The starting design is a 67-residue helical minibinder that lies across the strands of a bacterial single-stranded DNA-binding protein.

Target sequence: MNKAILIGNLVADPETRTTPSGVMVCQFRIAVQRRFANQQGVREADFLNIVAWRQLAELCSRYLSKGRKVAVEGSIQTRSYDAQDGSKRYATEIIADNVEFLGSQQGEKPRADNPPPPPEPSGYVPDADGFTDVEDDELPF

Starting binder: SDYSLYASLLGNPEFLRAFDDYLRRQIRELAREYGISEEEADRYLDKDGPAFNRIFMAFVREWLARN

Here is the predicted structure of the unmutated complex.
């Protein structure tokens, strides 16, 4: 089993590219704050590199920016390499299977006198199932 | 130091072109194995993100071993 589940904030805007055939890829880095402060009272962060492909890449490219909070589910890929000083170094990347865009990155907590937002009414969904299976290639005949 | 191996690889046009070629070969093999069209095989990978991601991770391992 190889699974990572991470919650953190983007350290910079994501970078997006396409392959020559048009396959979209998006990469970004998140800071995952450690649970406890160190001896100086500072909560250090772990920085993790995330790669998303295809439709997930498009969503990440569209909705993510520096400081945004996300949950990432994916697989870990590690690689060793030799640094310029001759020491062996390790790179760790997360290949995202899913990314959830969490709430406002500025709103860490509700204020004491700020009630939780009312639940949204079950939304008006414009003629909601704009999807249709009819044009899918599931019926090749 | 730069801890983002993938930033380096994904910024390399040769890497991206080689991945495109590799991906297309994987799609052809999948289509042949299951007796479906390449378009159907590609659509399967488009709907199964983890399967696509395994192909990418395998390609990275082969690329780094060769380069």
């Amino acid at each position: 089993m190889n699974k990572a589940i991470l919650i953190g904030n983007l350290v910079a805007d994501p970078e997006t590219r396409t392959t020559p055939s048009g396959v979209m890829v998006c990469q970004f880095r998140i800071a995952v704050q450690r649970r406890f402060a160190n001896q100086q009272g500072v909560r250090e962060a772990d920085f993790l590199n995330i790669v998303a492909w295809r439709q997930l890449a498009e969503l990440c490219s569209r909705y993510l920016s520096k400081g945004r909070k996300v949950a990432v589910e994916g697989s870990i890929q590690t690689r060793s390499y030799d640094a310029q000083d001759g020491s062996k170094r390790y790179a760790t990347e997360i290949i995202a299977d899913n990314v959830e865009f969490l709430g406002s990155q500025q709103g860490e907590k509700p204020r004491a006198d700020n009630p939780p937002p009312p639940p949204e009414p079950s939304g008006y969904v414009p003629d909601a199932d704009g999807f249709t299976d009819v044009e899918d290639d599931e019926l090749p005949f | 130091s730069d801890y983002s191996l993938y930033a380096s690889l994904l910024g390399n046009p040769e890497f991206l072109r080689a991945f495109d070629d590799y991906l297309r070969r994987q799609i052809r093999e999948l289509a042949r194995e299951y007796g479906i069209s390449e378009e159907e095989a590609d659509r399967y990978l488009d709907k199964d993100g983890p399967a696509f991601n395994r192909i990418f991770m395998a390609f990275v391992r082969e690329w780094l071993a060769r380069n």

All structures and all gains or losses in binding described here are computed predictions, with no measurement to confirm them.

From binder helix 1, L5 rests on target R79 and Y6 on target V51, E93 and I95. Binder L10, F19, F52 and F56 gather around target W53. Helix 2 hydrogen-bonds to target T19 and S21, helix 3 forms salt bridges with target R54, and helix 4 runs past target D97, I95 and Q77. Every mutation is made in the binder, on the best design so far, called the parent.

## Trial 1

Q: What do F19→Y, M57→E and V60→I do?

A: The variant is inferior by the score and has no reliable pose. In the parent, F19 touches target W53, while M57 and V60 in helix 4 meet target Q77. M57 also covers target I95, a nonpolar neighbour that may suit glutamate poorly.

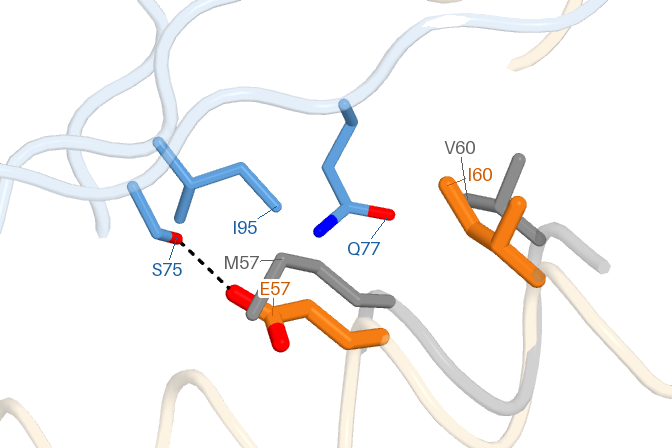
M57→E and V60→I, with old side chains gray, new ones orange, and target S75, Q77 and I95 blue. Only one of the repeated predictions is pictured each time, with dashes for its possible hydrogen bonds; some don't hold up in repeat predictions, and the text doesn't count them.

## Trial 2

Q: How do D2→V, Y6→H, L10→Q and F52→E fare?

A: By the score they are far inferior, and the binder's placement becomes uncertain. Y6, L10 and F52 normally cover a patch including target V51 and W53. More polar replacements probably weaken that packing.

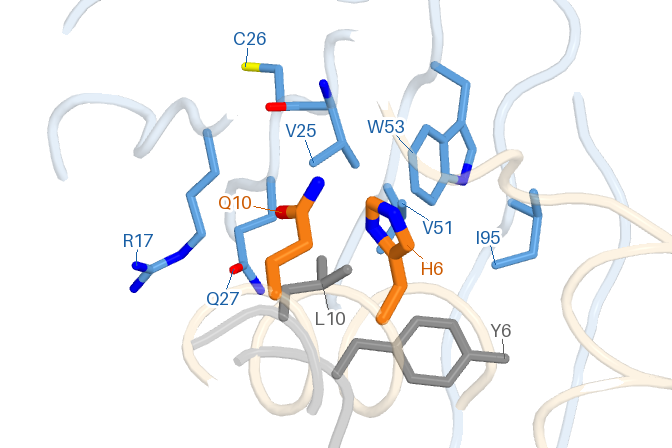
Y6→H and L10→Q beside target V25, V51, W53 and I95.

## Trial 3

Q: What follows from S4→H, L10→E and D46→L?

A: The result is far inferior by the score, with no dependable pose. Position 10 brings a charge to target V25 and W53, while position 46 gives up the charge that pairs with target R54. Either could be costly.

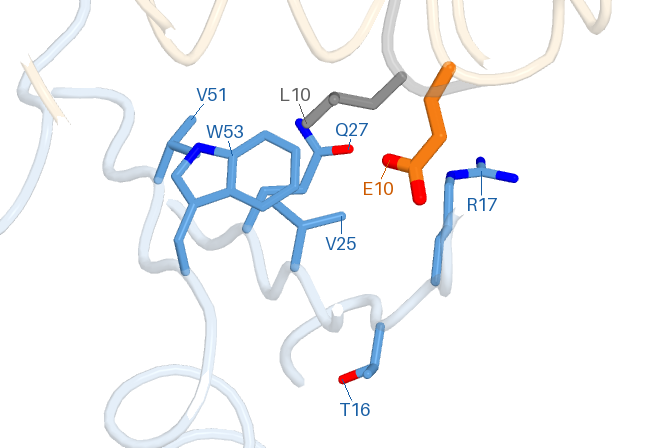
L10→E near target V25, Q27, V51 and W53.

## Trial 4

Q: What about D20→Y in helix 2 with V60→N in helix 4?

A: This pair is far inferior by the score and cannot be placed reliably. The parent's D20 hydrogen-bonds to target T19 and S21, an arrangement that bulky tyrosine seems unlikely to reproduce. V60's packing against target Q77 may suffer too.

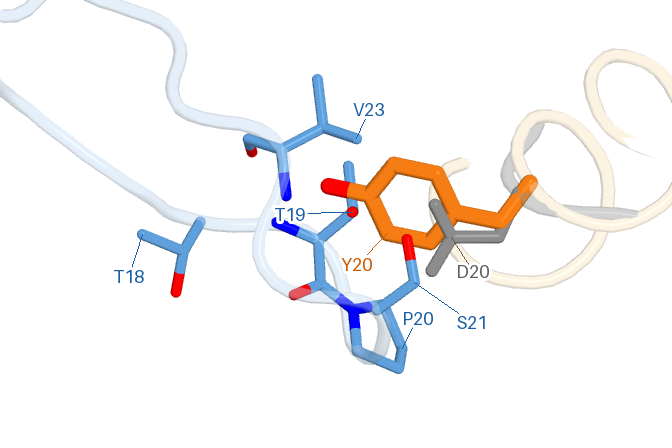
D20→Y beside target T19, P20 and S21.

## Trial 5

Q: What does L10→K in helix 1 do alone?

A: Lysine is inferior by the score. Leucine sits against target V25, Q27, V51 and W53. The variant has no trustworthy pose, but lysine plausibly sacrifices hydrophobic packing without gaining enough in return.

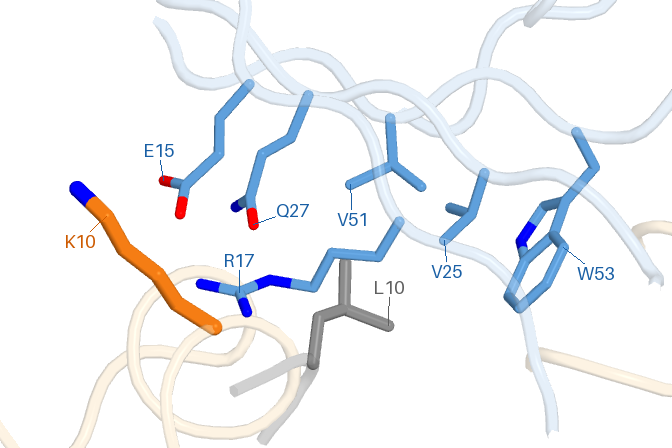
L10→K among target V25, Q27, V51 and W53.

## Trial 6

Q: How does L64→M in helix 4 compare?

A: It is about level by the score, and the parent stays. Both side chains lean on target R79, suggesting that either nonpolar residue can serve here.

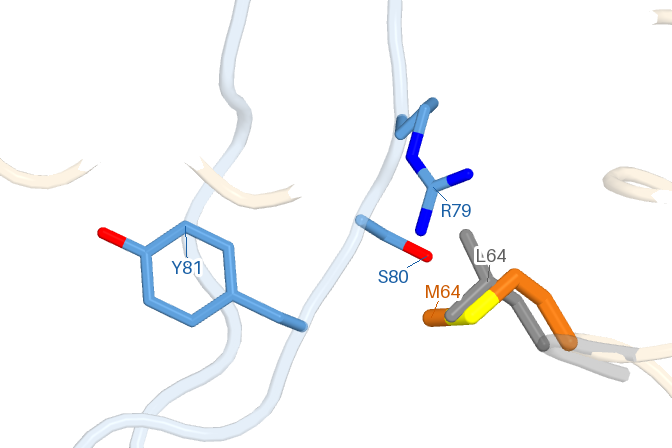
L64→M beside target R79, S80 and Y81.

## Trial 7

Q: What comes of A7→S, D20→N, R43→Q and F52→Y?

A: Together they prove far inferior by the score, leaving the pose unresolved. Asparagine removes the charge facing target T19 and S21, and tyrosine adds a hydroxyl near target V23 and W53. These are likelier causes than the other two mutations, at sites with little or no target contact.

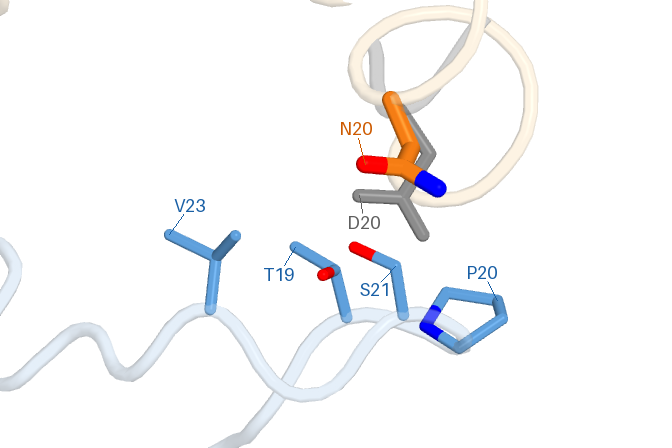
D20→N next to target T19, P20 and S21.

## Trial 8

Q: Where do S4→N, D20→Y, R24→L and M57→S leave the design?

A: It is far inferior by the score, without a credible pose. Tyrosine again replaces the aspartate bonded to target T19 and S21, and serine may be too short for methionine's packing against target Q77 and I95.

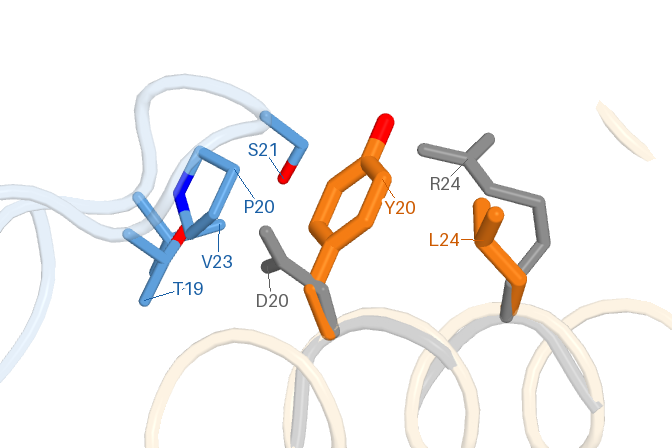
D20→Y and R24→L with target T19, P20 and S21.

## Trial 9

Q: What is the effect of F19→K, L45→Y, D46→Y and F52→Q?

A: The score rates this set far inferior, and no firm pose emerges. Two rings that contact target W53 disappear, along with an acid paired with target R54, so both packing and charge pairing probably suffer.

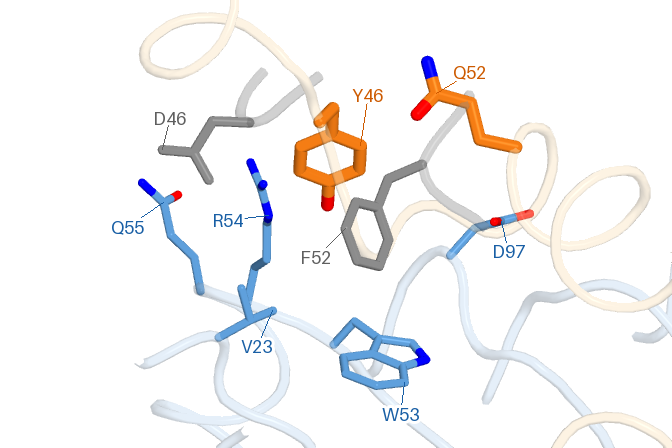
D46→Y and F52→Q around target V23, W53 and R54.

## Trial 10

Q: How do Y6→F in helix 1 and L45→I in helix 3 perform?

A: They are roughly equal to the parent by the score and are not kept. F6 loses the hydrogen bond to target Q77 but still covers target V51, E93 and I95, so the ring appears to matter more than the hydroxyl. Position 45 still only grazes target R54, and binder M57 loses touch with target S75.

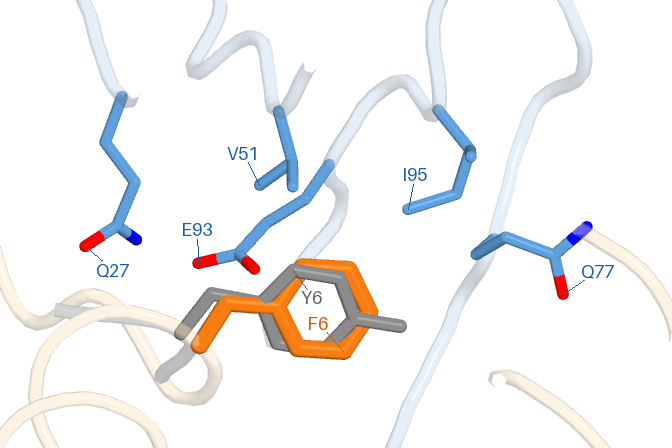
Y6→F among target V51, Q77, E93 and I95.

## Trial 11

Q: What happens with S4→Y, just before helix 1, and G11→Q within it?

A: A far inferior design results, by the score, and its pose is uncertain. S4 only brushes target N49 and E93, as G11 does target R17. Such light contacts do not explain the loss, though crowding is possible.

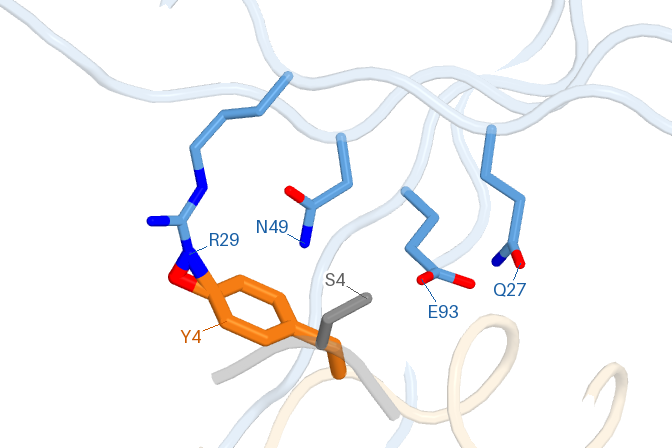
S4→Y near target Q27, R29, N49 and E93.

## Trial 12

Q: What do Y6→Q, G11→E, D20→A and E40→Y bring?

A: By the score the combination is far inferior, and it lacks a reliable placement. Likely causes are the loss of the ring over target V51 and I95 and of the carboxylate bonded to target T19 and S21.

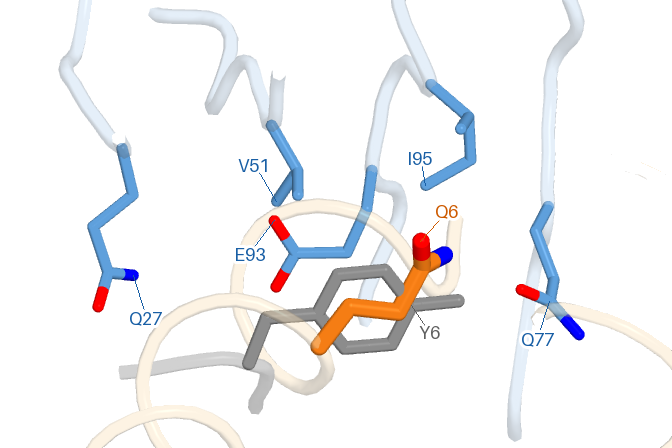
Y6→Q beside target V51, Q77, E93 and I95.

## Trial 13

Q: How does the design respond to L10→V, L16→T, D20→W and P50→R?

A: It becomes far inferior by the score, with no clear pose. Valine shortens the reach toward target W53, positions 16 and 20 both change beside target T19, and arginine replaces the proline against target D97. Their effects cannot be separated.

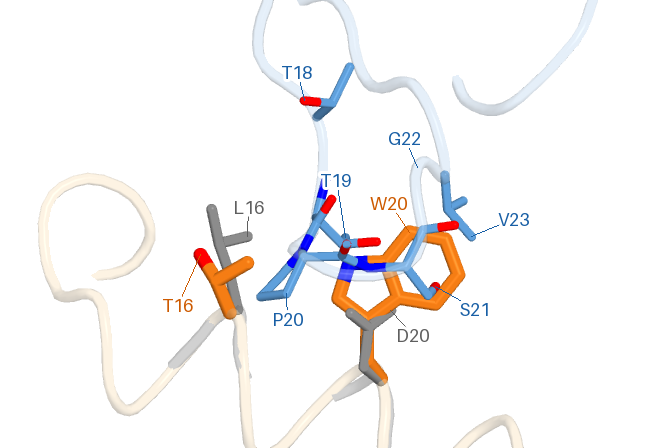
D20→W and L16→T along target T18, T19, P20 and S21.

## Trial 14

Q: And S4→N with L16→M?

A: These are far inferior by the score and yield no dependable pose. L16 in helix 2 rests on target T19, whereas S4 hardly reaches the target. The contacts leave so large a loss unexplained.

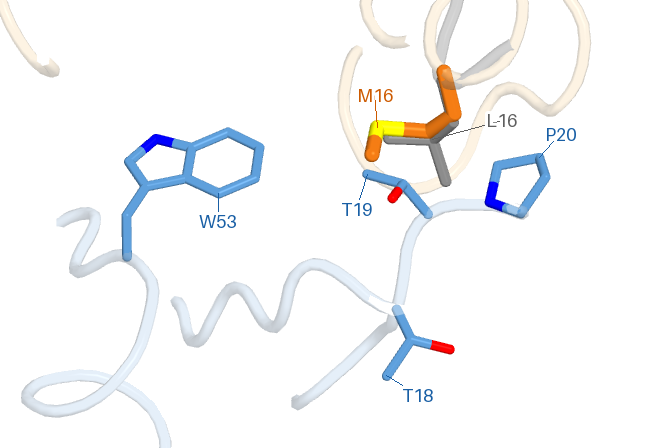
L16→M near target T19, P20 and W53.

## Trial 15

Q: What does L5→F in helix 1 do alone?

A: Phenylalanine is superior by the score, and this variant becomes the parent. It keeps the packing against target R79 and the backbone hydrogen bond to target E93, and also reaches target A91. The broader ring probably covers these strands more fully.

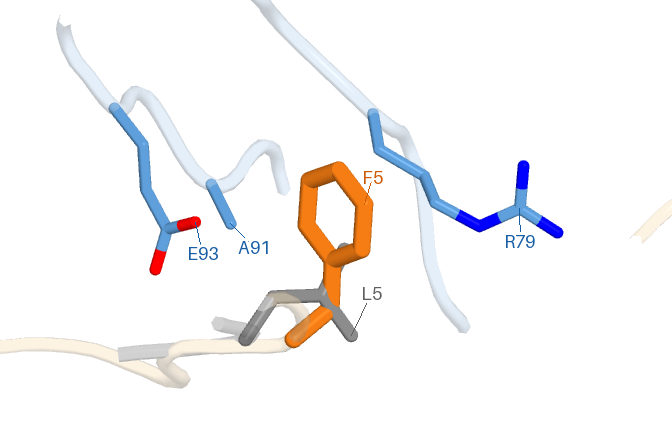
L5→F with target R79, A91 and E93.

## Trial 16

Q: How do Y6→F and L10→R, both in helix 1, fare together?

A: The pair is superior by the score and is carried forward. F6 leaves target V51 and I95 for T78, R79, A91 and T92, while staying on Q77 and E93. R10 gives up target W53 but hydrogen-bonds to target Q27 and forms a salt bridge with target E93.

Arginine's longer reach and forked end may secure compensation that lysine cannot. Y6→F appears in level trial 10, but on another parent, so neither mutation earns sole credit.

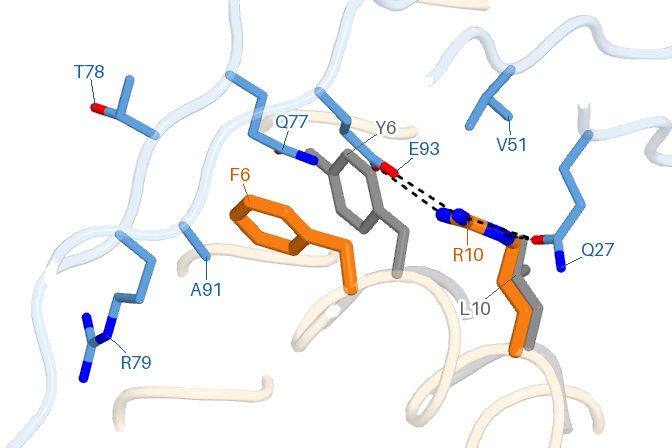
Y6→F and L10→R with target Q27, V51, R79 and E93.

## Trial 17

Q: What results from Y3→F, F5→R and L16→Q?

A: The variant is far inferior by the score and cannot be positioned with confidence. In the parent, F5 lies against target R79, Y81 and A91, so arginine there may meet charge repulsion. Glutamine could also disturb the packing on target T19.

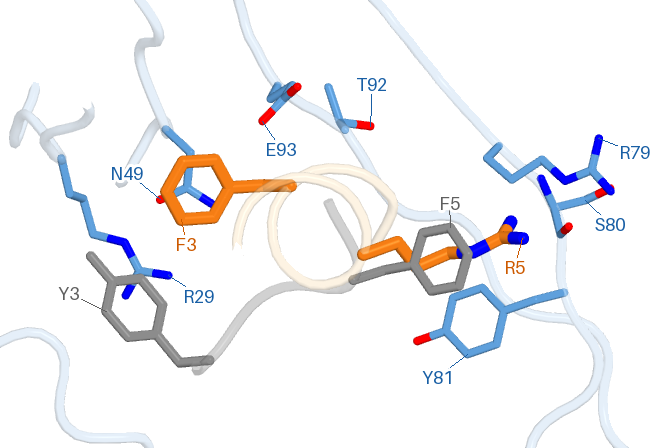
Y3→F and F5→R near target R29, N49, R79 and Y81.

## Trial 18

Q: What about S4→G, R10→L and G49→I?

A: By the score this set is superior, making it the new parent. In helix 4, I49 packs against target L56 and D97, where glycine offers almost no contact. L10 forgoes the salt bridge but regains target W53 and makes a backbone hydrogen bond to target R17, while G4 only skims the surface.

The binder also shifts. F5 leaves target Y81 and A91, F6 moves from target T78 back to V51, and both make backbone hydrogen bonds to target E93. Added nonpolar packing is a plausible reason for the gain, though no mutation is isolated.

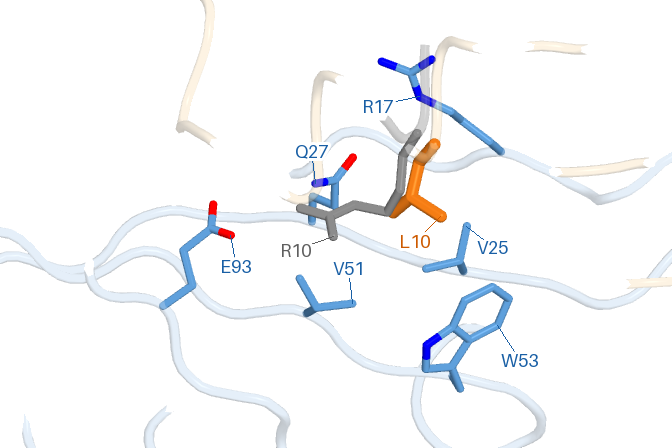
R10→L among target R17, V25, Q27, W53 and E93.

## Trial 19

Q: Where do Y3→F, G4→S, A7→G and M57→L lead?

A: They give a design that is superior by the score, and all are kept. Position 3 loses its contact with target R29, positions 4 and 7 remain marginal, and L57 meets target Q77 and I95 as methionine does. The pose shifts, but the contacts offer no clear reason for the gain.

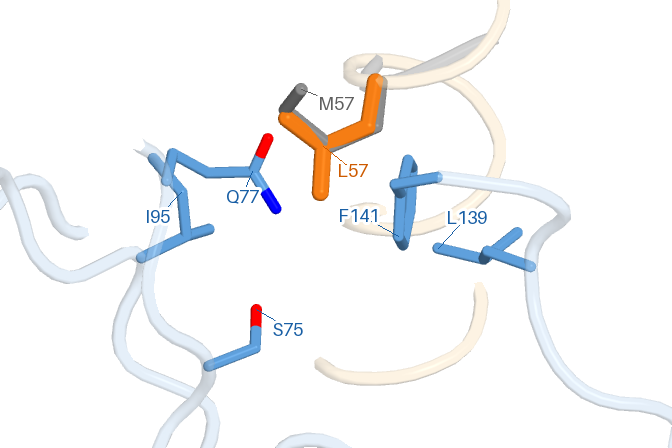
M57→L beside target S75, Q77 and I95, with the old binder overlaid on the new pose.

## The resulting design

The best design comes from trial 19. It is far superior to the start by the score, has a confidently predicted interface, and carries Y3→F, L5→F, Y6→F, A7→G, G49→I and M57→L.

Final binder: SDFSFFGSLLGNPEFLRAFDDYLRRQIRELAREYGISEEEADRYLDKDIPAFNRIFLAFVREWLARN

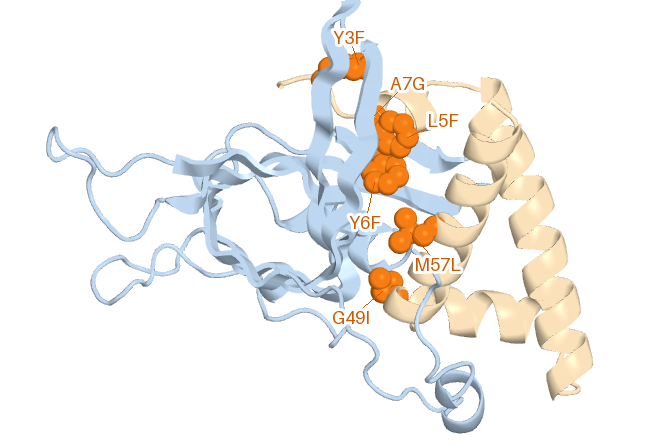
The final complex, with the target pale blue, the binder pale orange, and side chains that differ from the start as orange spheres.

## What this target wants

The predictions favor a hydrophobic centre, with binder L10, F19, F52 and F56 around target W53. In helix 1 they favor rings at position 5, against target R79, and position 6, over target V51 and I95. L5→F is the only gain traced to a single mutation. Along helix 4, the favored design uses nonpolar side chains: I49 at target L56, L57 at target Q77 and I95, and L64 at target R79, where methionine does about as well.

Polar anchors border this centre. Binder D20 hydrogen-bonds to target T19 and S21, binder D42 and D46 pair with target R54, and binder N53 hydrogen-bonds to target D97 and the backbone of A96.

The predictions disfavor replacing binder D20 or D46, exchanging the interface rings for polar or charged residues, and enlarging positions 4 and 11, although all of this evidence comes from combined mutations. At position 10 they favor leucine over lysine, and the only charged residue to appear there in a superior design is an arginine modelled with polar partners on the target.